Redesigning a nanobody against a tetratricopeptide repeat protein

A leucine near the end of the target chain stood out in this site, a hydrophobic side chain on a helical surface bordered by acidic residues and an arginine. The target was a tetratricopeptide repeat protein from Streptosporangiaceae, possibly a single domain of it, and the binder was a nanobody. All structures and outcomes here were computed, so they are plausible predictions that no measurement has verified.

The target sequence: GAARRMTTGVHTSGRAPLYEATLTSRERLLDPDHPHILSTRNSLAVAYQAAGRTGEAIRLHEATLRRREQTLGAEHPDALASGHNLAAAYEVAGRLDEAIQLYESTLAKCERLFEPGHTLIRSVRSKLERILSGSQ

The starting nanobody, numbered sequentially rather than by an antibody scheme: QVQLVESGGGLVQAGGSLRLSCVVSGSSSDFVYMGWYRQAPGKQRELVAAILGSGYIHYVDSVKGRFTISKDNAKKTVYLQMNSLKPEDTADYFCNLGQPGSVNQGVWGQGTQVTVSS

Backbone model:
């Protein structure tokens, strides 16, 4: 039913209209740099990516990363998560140079800030290893 | 135009050490990464270690603490120092160079065999 994490009829790919509507509503009430605006844009970018709308996802991830870095700092956990998401979008788009460079930058920051077992470190390392292995 | 030549392989007892070299020749430009890979008989080639364009170094968990990747820009050489070798490290070792715009089409060397006896 509808209570599932949208796994049966409306997956992440089908949630773009929901996030678009949420973003429109929040933009009327909130400052463009508000954490809820940026979080909604991130969710929308993920939904676009799941729907195969890769160019739209990349543009939105780039804007979100830029704003988070400017408002929160380049080493803030939300900015690092945006870096990870953007690199993943580059990877899906086949822009492997950009994916590697951004994963590398994100990972270096994470390793200075977090314990080695941190979820984001493990995720970025795994993605980077996959790209480097796939060049075979 | 770029060519890679690996050397330094051989037969060594478990617990021993070897140093592999990868000499890069030809017209070289910027690269996204330089890496060492290995392939055991009947298995897929797997990443061992890489130096990324910024100088960031990545090791897979199975070799971390035992292997050290390094480079000498003047000699255009990438090294893999392998210490505390184990029989499971037995493989053909290859270096690879990821060029801008061609990362999936990386340049490979011919390989050097490492055999670790128990």
């Amino acid at each position: 039913g509808a209570a599932r994490r949208m796994t049966t009829g409306v997956h992440t790919s089908g949630r773009a209209p929901l996030y678009e509507a949420t973003l429109t509503s929040r933009e009327r009430l909130l400052d463009p740099d508000h954490p809820h605006i940026l979080s909604t844009r991130n969710s929308l970018a993920v939904a676009y990516q799941a729907a195969g709308r890769t160019g739209e996802a990349i543009r939105l991830h780039e804007a979100t990363l830029r704003r988070r870095e400017q408002t929160l700092g380049a080493e803030h956990p939300d900015a690092l998560a945006s870096g990870h998401n953007l690199a993943a979008a580059y990877e899906v788009a086949g822009r492997l140079d950009e994916a590697i460079q951004l994963y590398e930058s994100t990972l270096a920051k994470c390793e200075r800030l977090f314990e080695p077992g941190h979820t984001l470190i493990r995720s970025v390392r795994s993605k980077l290893e996959r790209i480097l292995s796939g060049s075979q | 135009q770029v060519q890679l030549v690996e050397s330094g392989g051989g037969l060594v007892q478990a617990g021993g050490s070897l140093r592999l070299s990868c000499v890069v020749s030809g017209s070289s430009s910027d690269f996204v990464y330089m890496g060492w890979y290995r392939q055991a008989p009947g298995k897929q080639r797997e990443l061992v270690a890489a130096i990324l364009g910024s100088g960031y170094i990545h090791y897979v968990d199975s070799v971390k603490g035992r292997f050290t990747i390094s480079k000498d820009n003047a000699k255009k050489t990438v090294y893999l120092q392998m210490n505390s070798l184990k029989p499971e490290d037995t493989a053909d070792y290859f270096c690879n160079l990821g060029q801008p715009g061609s990362v999936n089409q990386g340049v490979w060397g011919q390989g050097t065999q490492v055999t670790v006896s128990s």

That leucine, Leu132, lay against the nanobody's Tyr33, Tyr37, Leu47 and Leu52. CDR1 and CDR3 met the target around Asp97 and Ile100, while CDR2 reached from Glu104 across to Arg125 and Glu129. Each candidate was compared with the parent sequence, meaning the best design up to that point.

1. Y33F, in CDR1, made predicted affinity much lower. Tyr33 had rested against the target's Ile100 and Leu132 and hydrogen-bonded to Ser135. Phenylalanine kept the ring without the hydroxyl, which suggested that the hydroxyl mattered, but the candidate could not be placed reliably enough to show why.

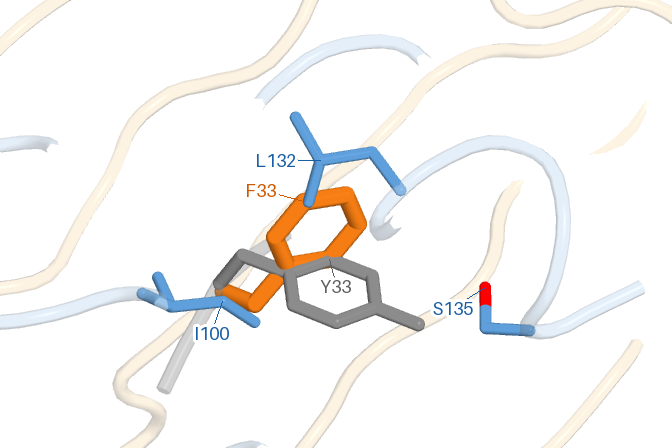
Y33F laid onto the parent's pose, with the old side chain in gray, the new one in orange, and target residues Ile100, Leu132 and Ser135 in blue. In every panel, a dashed line is a polar contact in that particular model; the text goes by what most predictions agree on, which may be fewer bonds.

2. With Y56R, in CDR2, predicted affinity was far lower. Tyr56 had lain along the target's Glu104, Leu107 and Ala108 and hydrogen-bonded to Glu111. Arginine might seem suited to those glutamates, yet no dependable complex emerged. Opposite charge alone was evidently not enough here.

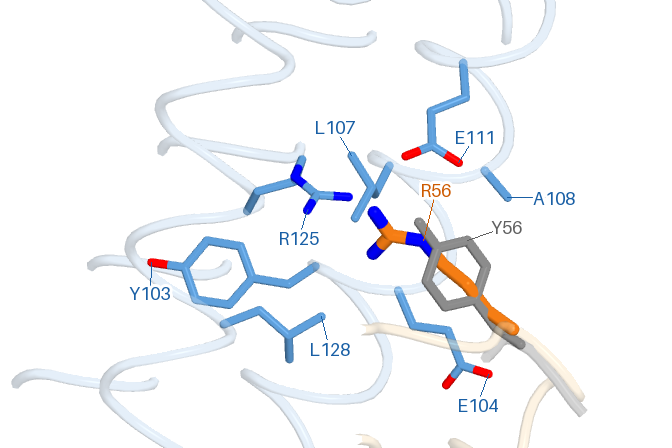
Y56R laid onto the parent's pose, near target residues Glu104, Leu107, Glu111 and Arg125.

3. S54N, also in CDR2, gave much lower predicted affinity. Ser54 had hydrogen-bonded to the target's Glu104 through both backbone and side chain. The candidate's placement was uncertain, but the longer amide may have fitted poorly where a short hydroxyl had served.

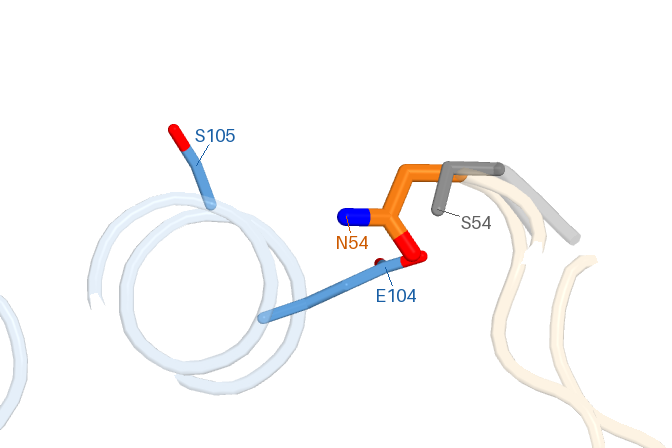
S54N laid onto the parent's pose, beside target residues Glu104 and Ser105.

4. Two CDR3 mutations, P100R and N104H, left predicted affinity about the same. Pro100 had only grazed the target's Asp97, whereas arginine hydrogen-bonded to its Gln101. The binder's His104 gave up asparagine's contact with target Leu96, instead meeting Gly134 and bonding to the backbone of Ile131. These new hydrogen bonds brought no net gain, and neither mutation was kept.

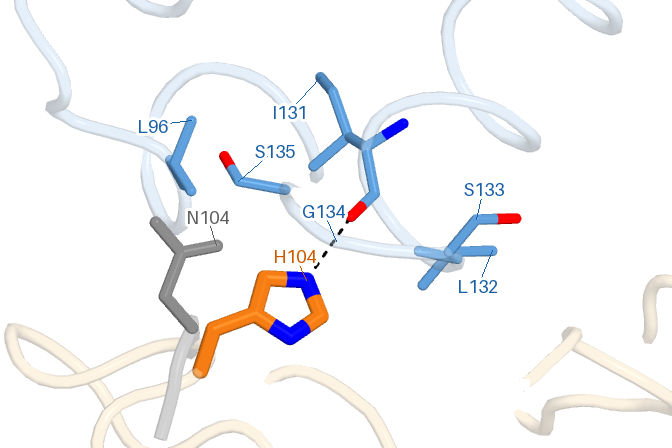
N104H with target residues Leu96, Ile131 and Gly134.

5. Predicted affinity was essentially unchanged by G53S with P100R. The binder's Gly53 had brushed target Glu104, serine found no lasting partner, and Arg100 only skimmed target Asp97 and Gln101. Some contacts elsewhere disappeared, including the backbone bond from Ser54 to target Glu104, at no apparent net cost. The parent sequence stayed.

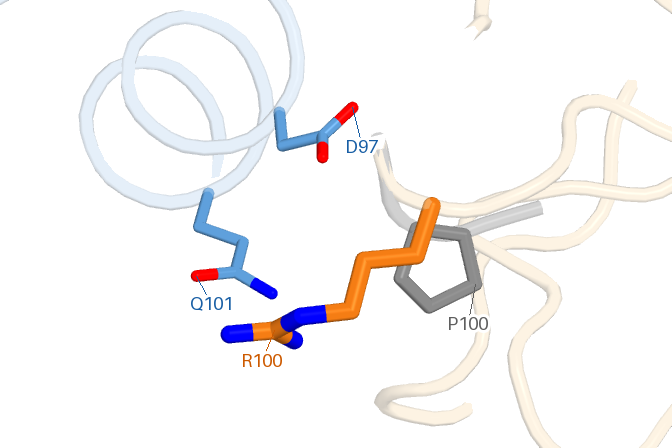
P100R beside target residues Asp97 and Gln101.

6. V32L in CDR1 and H58L in CDR2 together gave higher predicted affinity. Leu32 lay against the target's Asp97 and Gln101, where valine had met Asp97 and Ile100. Leu58 still touched target Glu129, but lacked histidine's hydrogen bond to it and its contact with Arg125. Elsewhere, Ser54 settled against target Glu104, while Tyr33 lost its bond to target Ser135, so that particular bond appeared dispensable. Better nonpolar fit may have outweighed the lost bonds, though neither mutation could be credited alone. This candidate became the parent sequence.

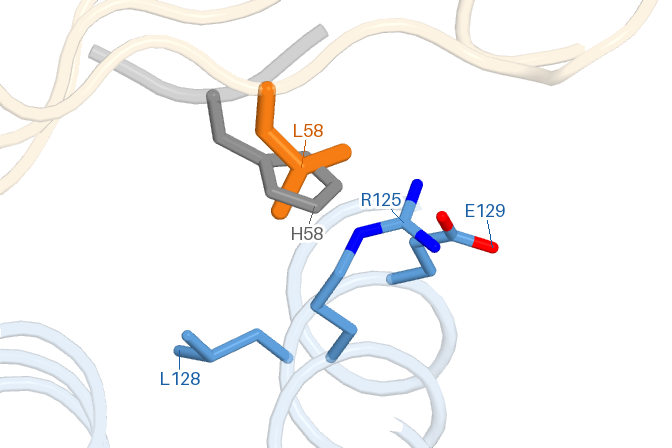
H58L with target residues Arg125, Leu128 and Glu129.

7. A50L with L52W sent predicted affinity far lower. In CDR2, Ala50 had just reached the target's Leu132, and Leu52 had nestled against Glu104, Leu128 and Leu132. Enlarging both may have overfilled the space over the target's leucines, although there was no trustworthy structure to confirm it.

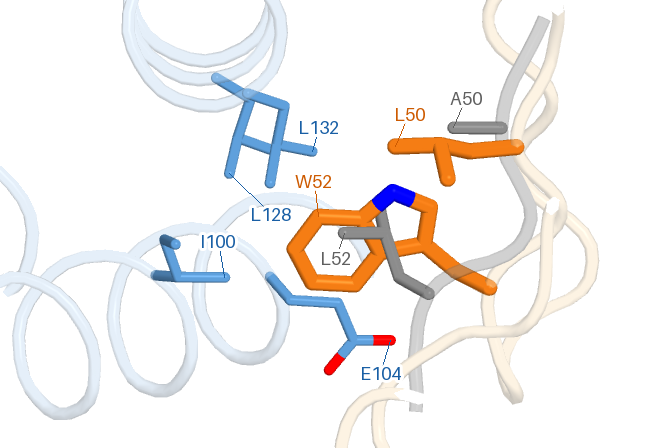
A50L and L52W near target residues Ile100, Glu104, Leu128 and Leu132.

8. For N104R, predicted affinity held roughly level. The binder's asparagine had hardly reached target Leu96, while arginine leaned on Gly134 and bonded to its backbone. Tyr56 also gained a hydrogen bond to target Arg125. Contacts near the target's tail again seemed to add little, and the mutation was dropped.

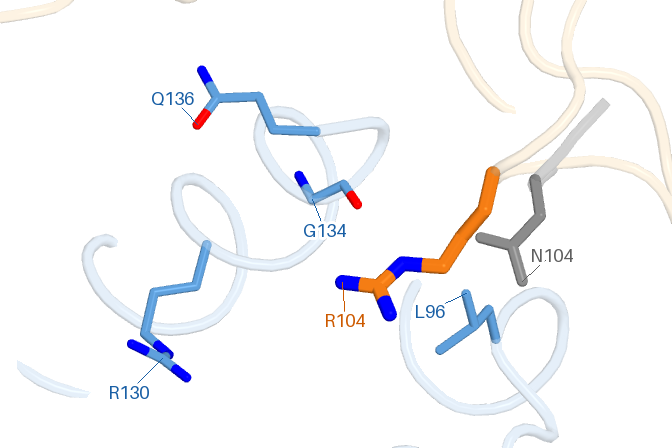
N104R with target residues Leu96, Arg130, Gly134 and Gln136.

9. Pairing L32R with G101H lowered predicted affinity. Arg32 formed a salt bridge with the target's Asp97, but the backbone hydrogen bond from the binder's Gly101 to that same aspartate vanished with histidine. Tyr33 also lost contact with target Ile100. The salt bridge apparently did not repay these losses, though the two mutations' shares were unresolved.

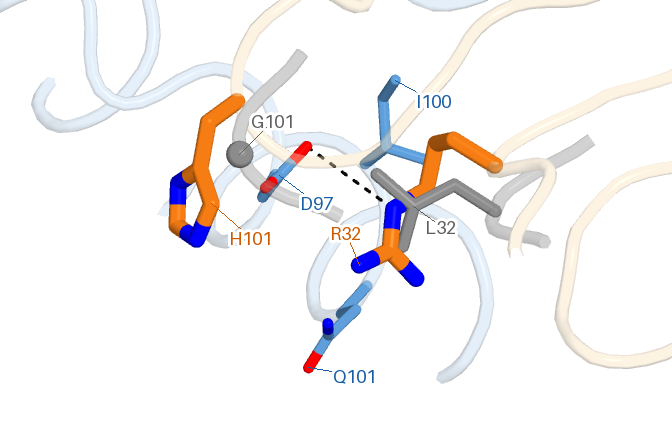
L32R and G101H beside target residues Asp97, Ile100 and Gln101.

10. The candidate carrying L32I and L52G had much lower predicted affinity. Ile32 kept leucine's target partners and added Ile100. Gly52, having no side chain, let go of target Leu128 and Leu132, and Tyr56 lost its bond to target Glu111. An emptied hydrophobic center was the likelier cause, but it was not tested alone.

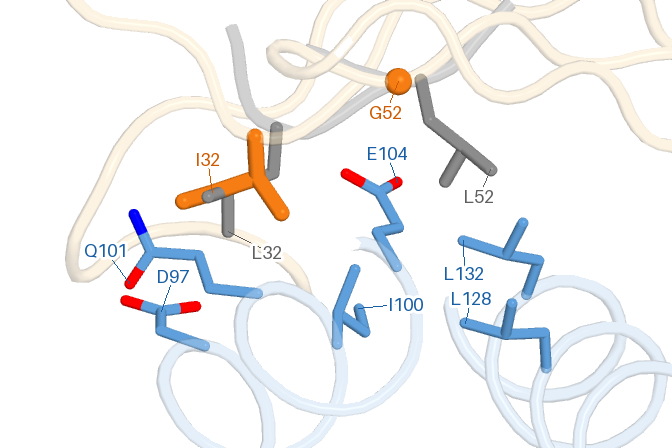
L32I and L52G with target residues Asp97, Ile100, Glu104, Leu128 and Leu132.

11. L52H with Y56V made predicted affinity far lower, and no reliable binding arrangement was found. Histidine put a polar ring where leucine had covered the target's Leu128 and Leu132, while valine could not reproduce tyrosine's hydrogen bond to target Glu111. Either change, or both, could have been responsible.

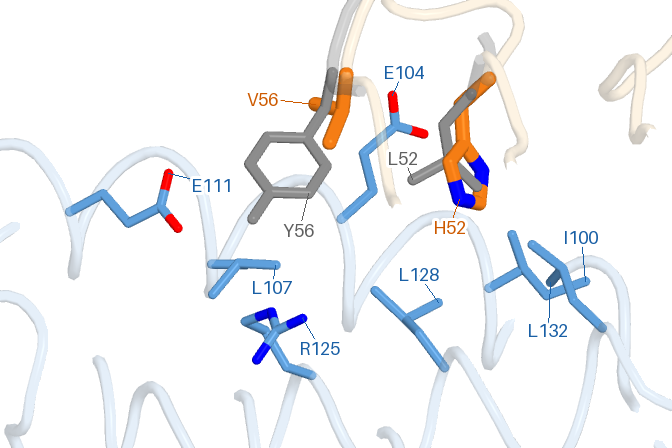
L52H and Y56V laid onto the parent's pose, near target residues Leu107, Glu111, Leu128 and Leu132.

12. After L32K and L52I, predicted affinity was much lower. Lys32 touched the target's Gln101 but lost Asp97, forming no salt bridge. Ile52 kept all of leucine's partners, and Ser54 no longer pressed against target Glu104. Such modest contact changes did not explain so large a drop.

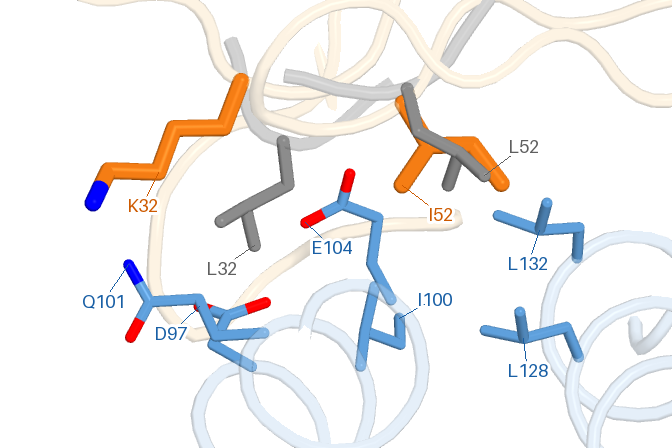
L32K and L52I with target residues Asp97, Gln101, Glu104, Leu128 and Leu132.

13. L58R alone lowered predicted affinity sharply. Leu58 had rested on the target's Glu129, a possible partner for arginine, but target Arg125 was also close. Repulsion or the loss of nonpolar surface may have been the trouble; the modelled complex was too uncertain to tell.

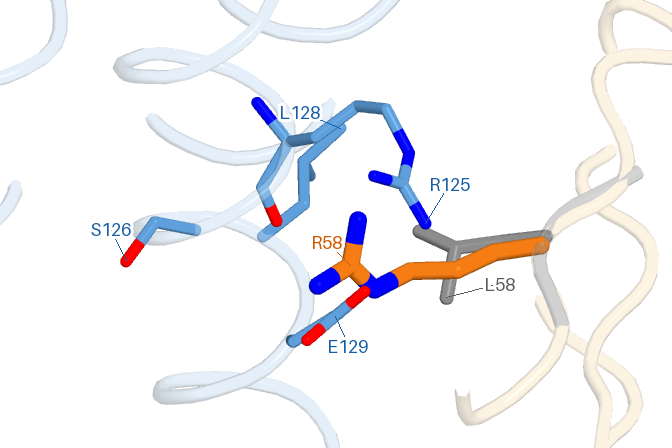
L58R laid onto the parent's pose, beside target residues Arg125, Leu128 and Glu129.

14. With L52F, predicted affinity was higher. Phenylalanine kept leucine's contacts with the target's Glu104, Leu128 and Leu132 and also reached Ile100. Its flat, nonpolar ring probably filled this patch more completely. Tyr56 gained contact with target Ala108, while Ser54 lost its backbone bond to target Glu104 and Leu58 left target Glu129. The mutation joined the parent sequence.

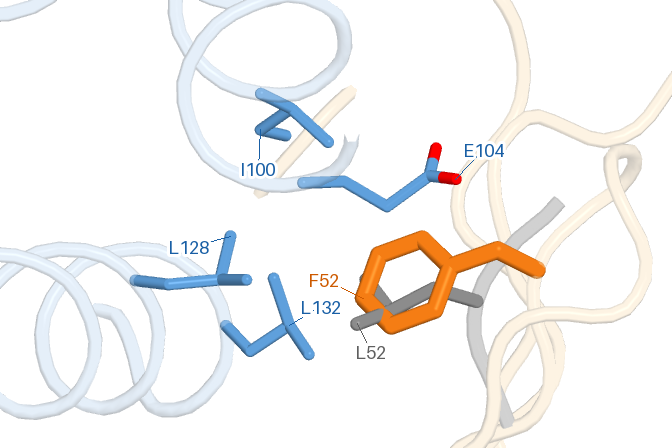
L52F among target residues Ile100, Glu104, Leu128 and Leu132.

15. Y56N combined with L58F yielded higher predicted affinity. Asn56 exchanged tyrosine's broad contact with the target helix, including the bond to Glu111, for a hydrogen bond to Glu104. Phe58 met target Leu107, Arg125 and Glu129, where leucine had met Arg125 and Leu128. The new ring may have taken over part of the old ring's role at Leu107, so the gain belonged to the pair. Both were carried forward.

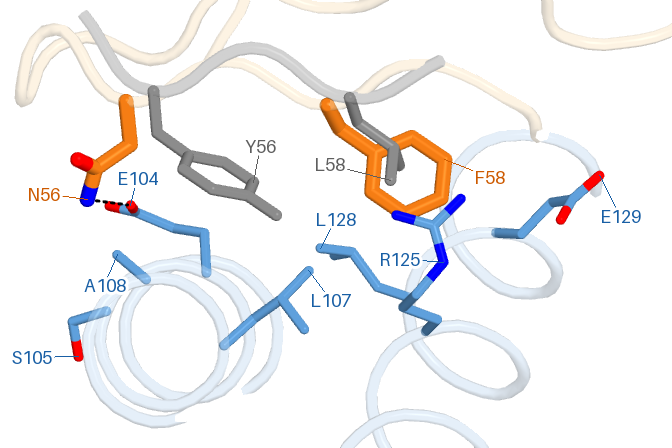
Y56N and L58F with target residues Glu104, Leu107, Arg125 and Glu129.

16. F31L with N104R gave far lower predicted affinity. Neither residue at binder position 31 held a steady target contact, and Arg104 lost asparagine's faint contacts with target Leu96, Gly134 and Ser135. The nanobody shifted, and Tyr33 came off target Ile100. Phe31 may have supported the shape of CDR1, since N104R had been neutral in an earlier parent, but the contacts could not establish that.

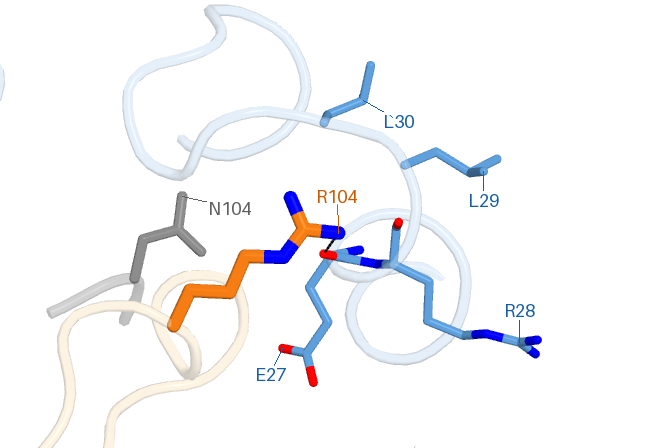
N104R with the old binder laid onto the new pose, near target residues Glu27, Arg28, Leu29 and Leu30.

17. S54T and P100R made no appreciable difference to predicted affinity. Thr54 preserved serine's hydrogen bond to the target's Glu104 and added some packing against it, consistent with a preference for a short hydroxyl. Arg100 only brushed target Asp97 and Gln101. The parent sequence was retained.

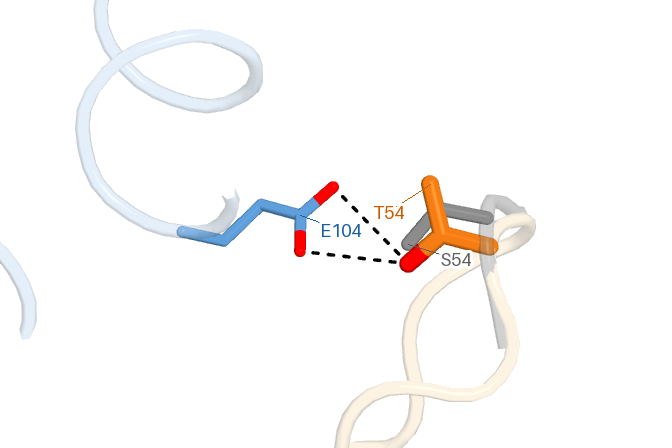
S54T beside target residue Glu104.

18. G101R, in CDR3, left predicted affinity much lower. The binder's Gly101 had bonded through its backbone to the target's Asp97, and with arginine the nanobody could not be positioned convincingly. The loop may have needed glycine's small size or unusual backbone angles to make that bond.

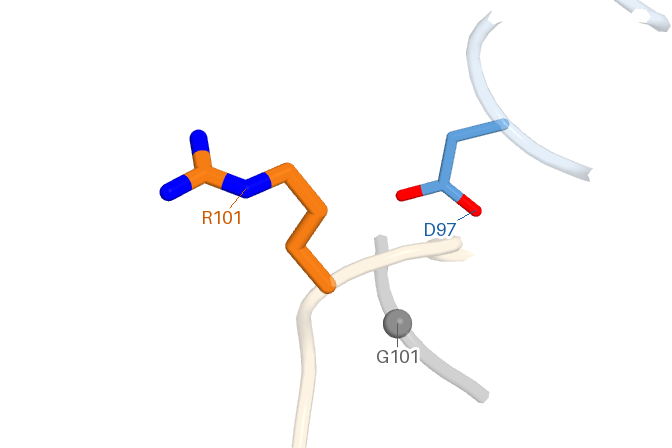
G101R laid onto the parent's pose, beside target residue Asp97.

The best design overall was candidate 15, carrying V32L, L52F, Y56N and H58F, the last reached by way of leucine. Its predicted affinity was far higher than that of the starting nanobody, and its interface was modelled with confidence.

The final sequence: QVQLVESGGGLVQAGGSLRLSCVVSGSSSDFLYMGWYRQAPGKQRELVAAIFGSGNIFYVDSVKGRFTISKDNAKKTVYLQMNSLKPEDTADYFCNLGQPGSVNQGVWGQGTQVTVSS

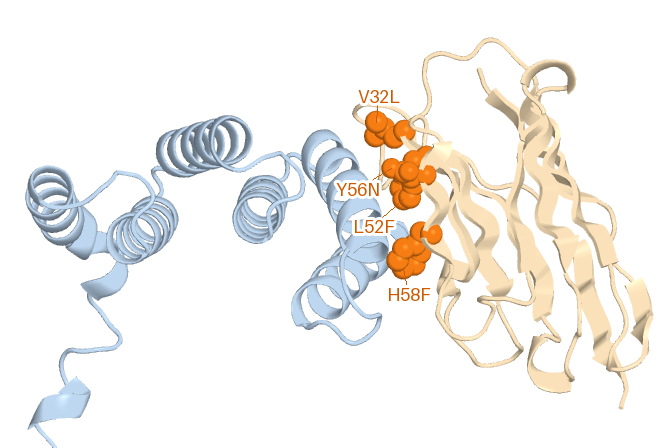
The whole final complex, with the target in pale blue, the binder in pale orange and the side chains that differ from the start as orange spheres.

What, then, did this target want from a binder? The predictions favored hydrophobic cover for its Ile100, Leu128 and Leu132, supplied by the binder's Phe52 and Tyr33 with help from framework Tyr37 and Leu47. Phe52 was the only gain traced to a single mutation. Around that center, they favored a short hydroxyl at binder position 54 facing target Glu104, Asn56 paired with Phe58, and Gly101 offering its backbone to target Asp97. Leucine served at binder position 32, and the binder's Asp61 kept its salt bridge to target Arg125.

The predictions argued against removing the hydroxyl of Tyr33, placing asparagine at binder position 54, or putting arginine at 56, 58 or 101 merely because a target acid lay nearby. Glycine, histidine, isoleucine and tryptophan at 52, positive residues at 32 and leucine at 31 all fared poorly, though always alongside another mutation. Extra hydrogen bonds from binder positions 100 and 104, at the edge of the site, brought no gain in predicted affinity.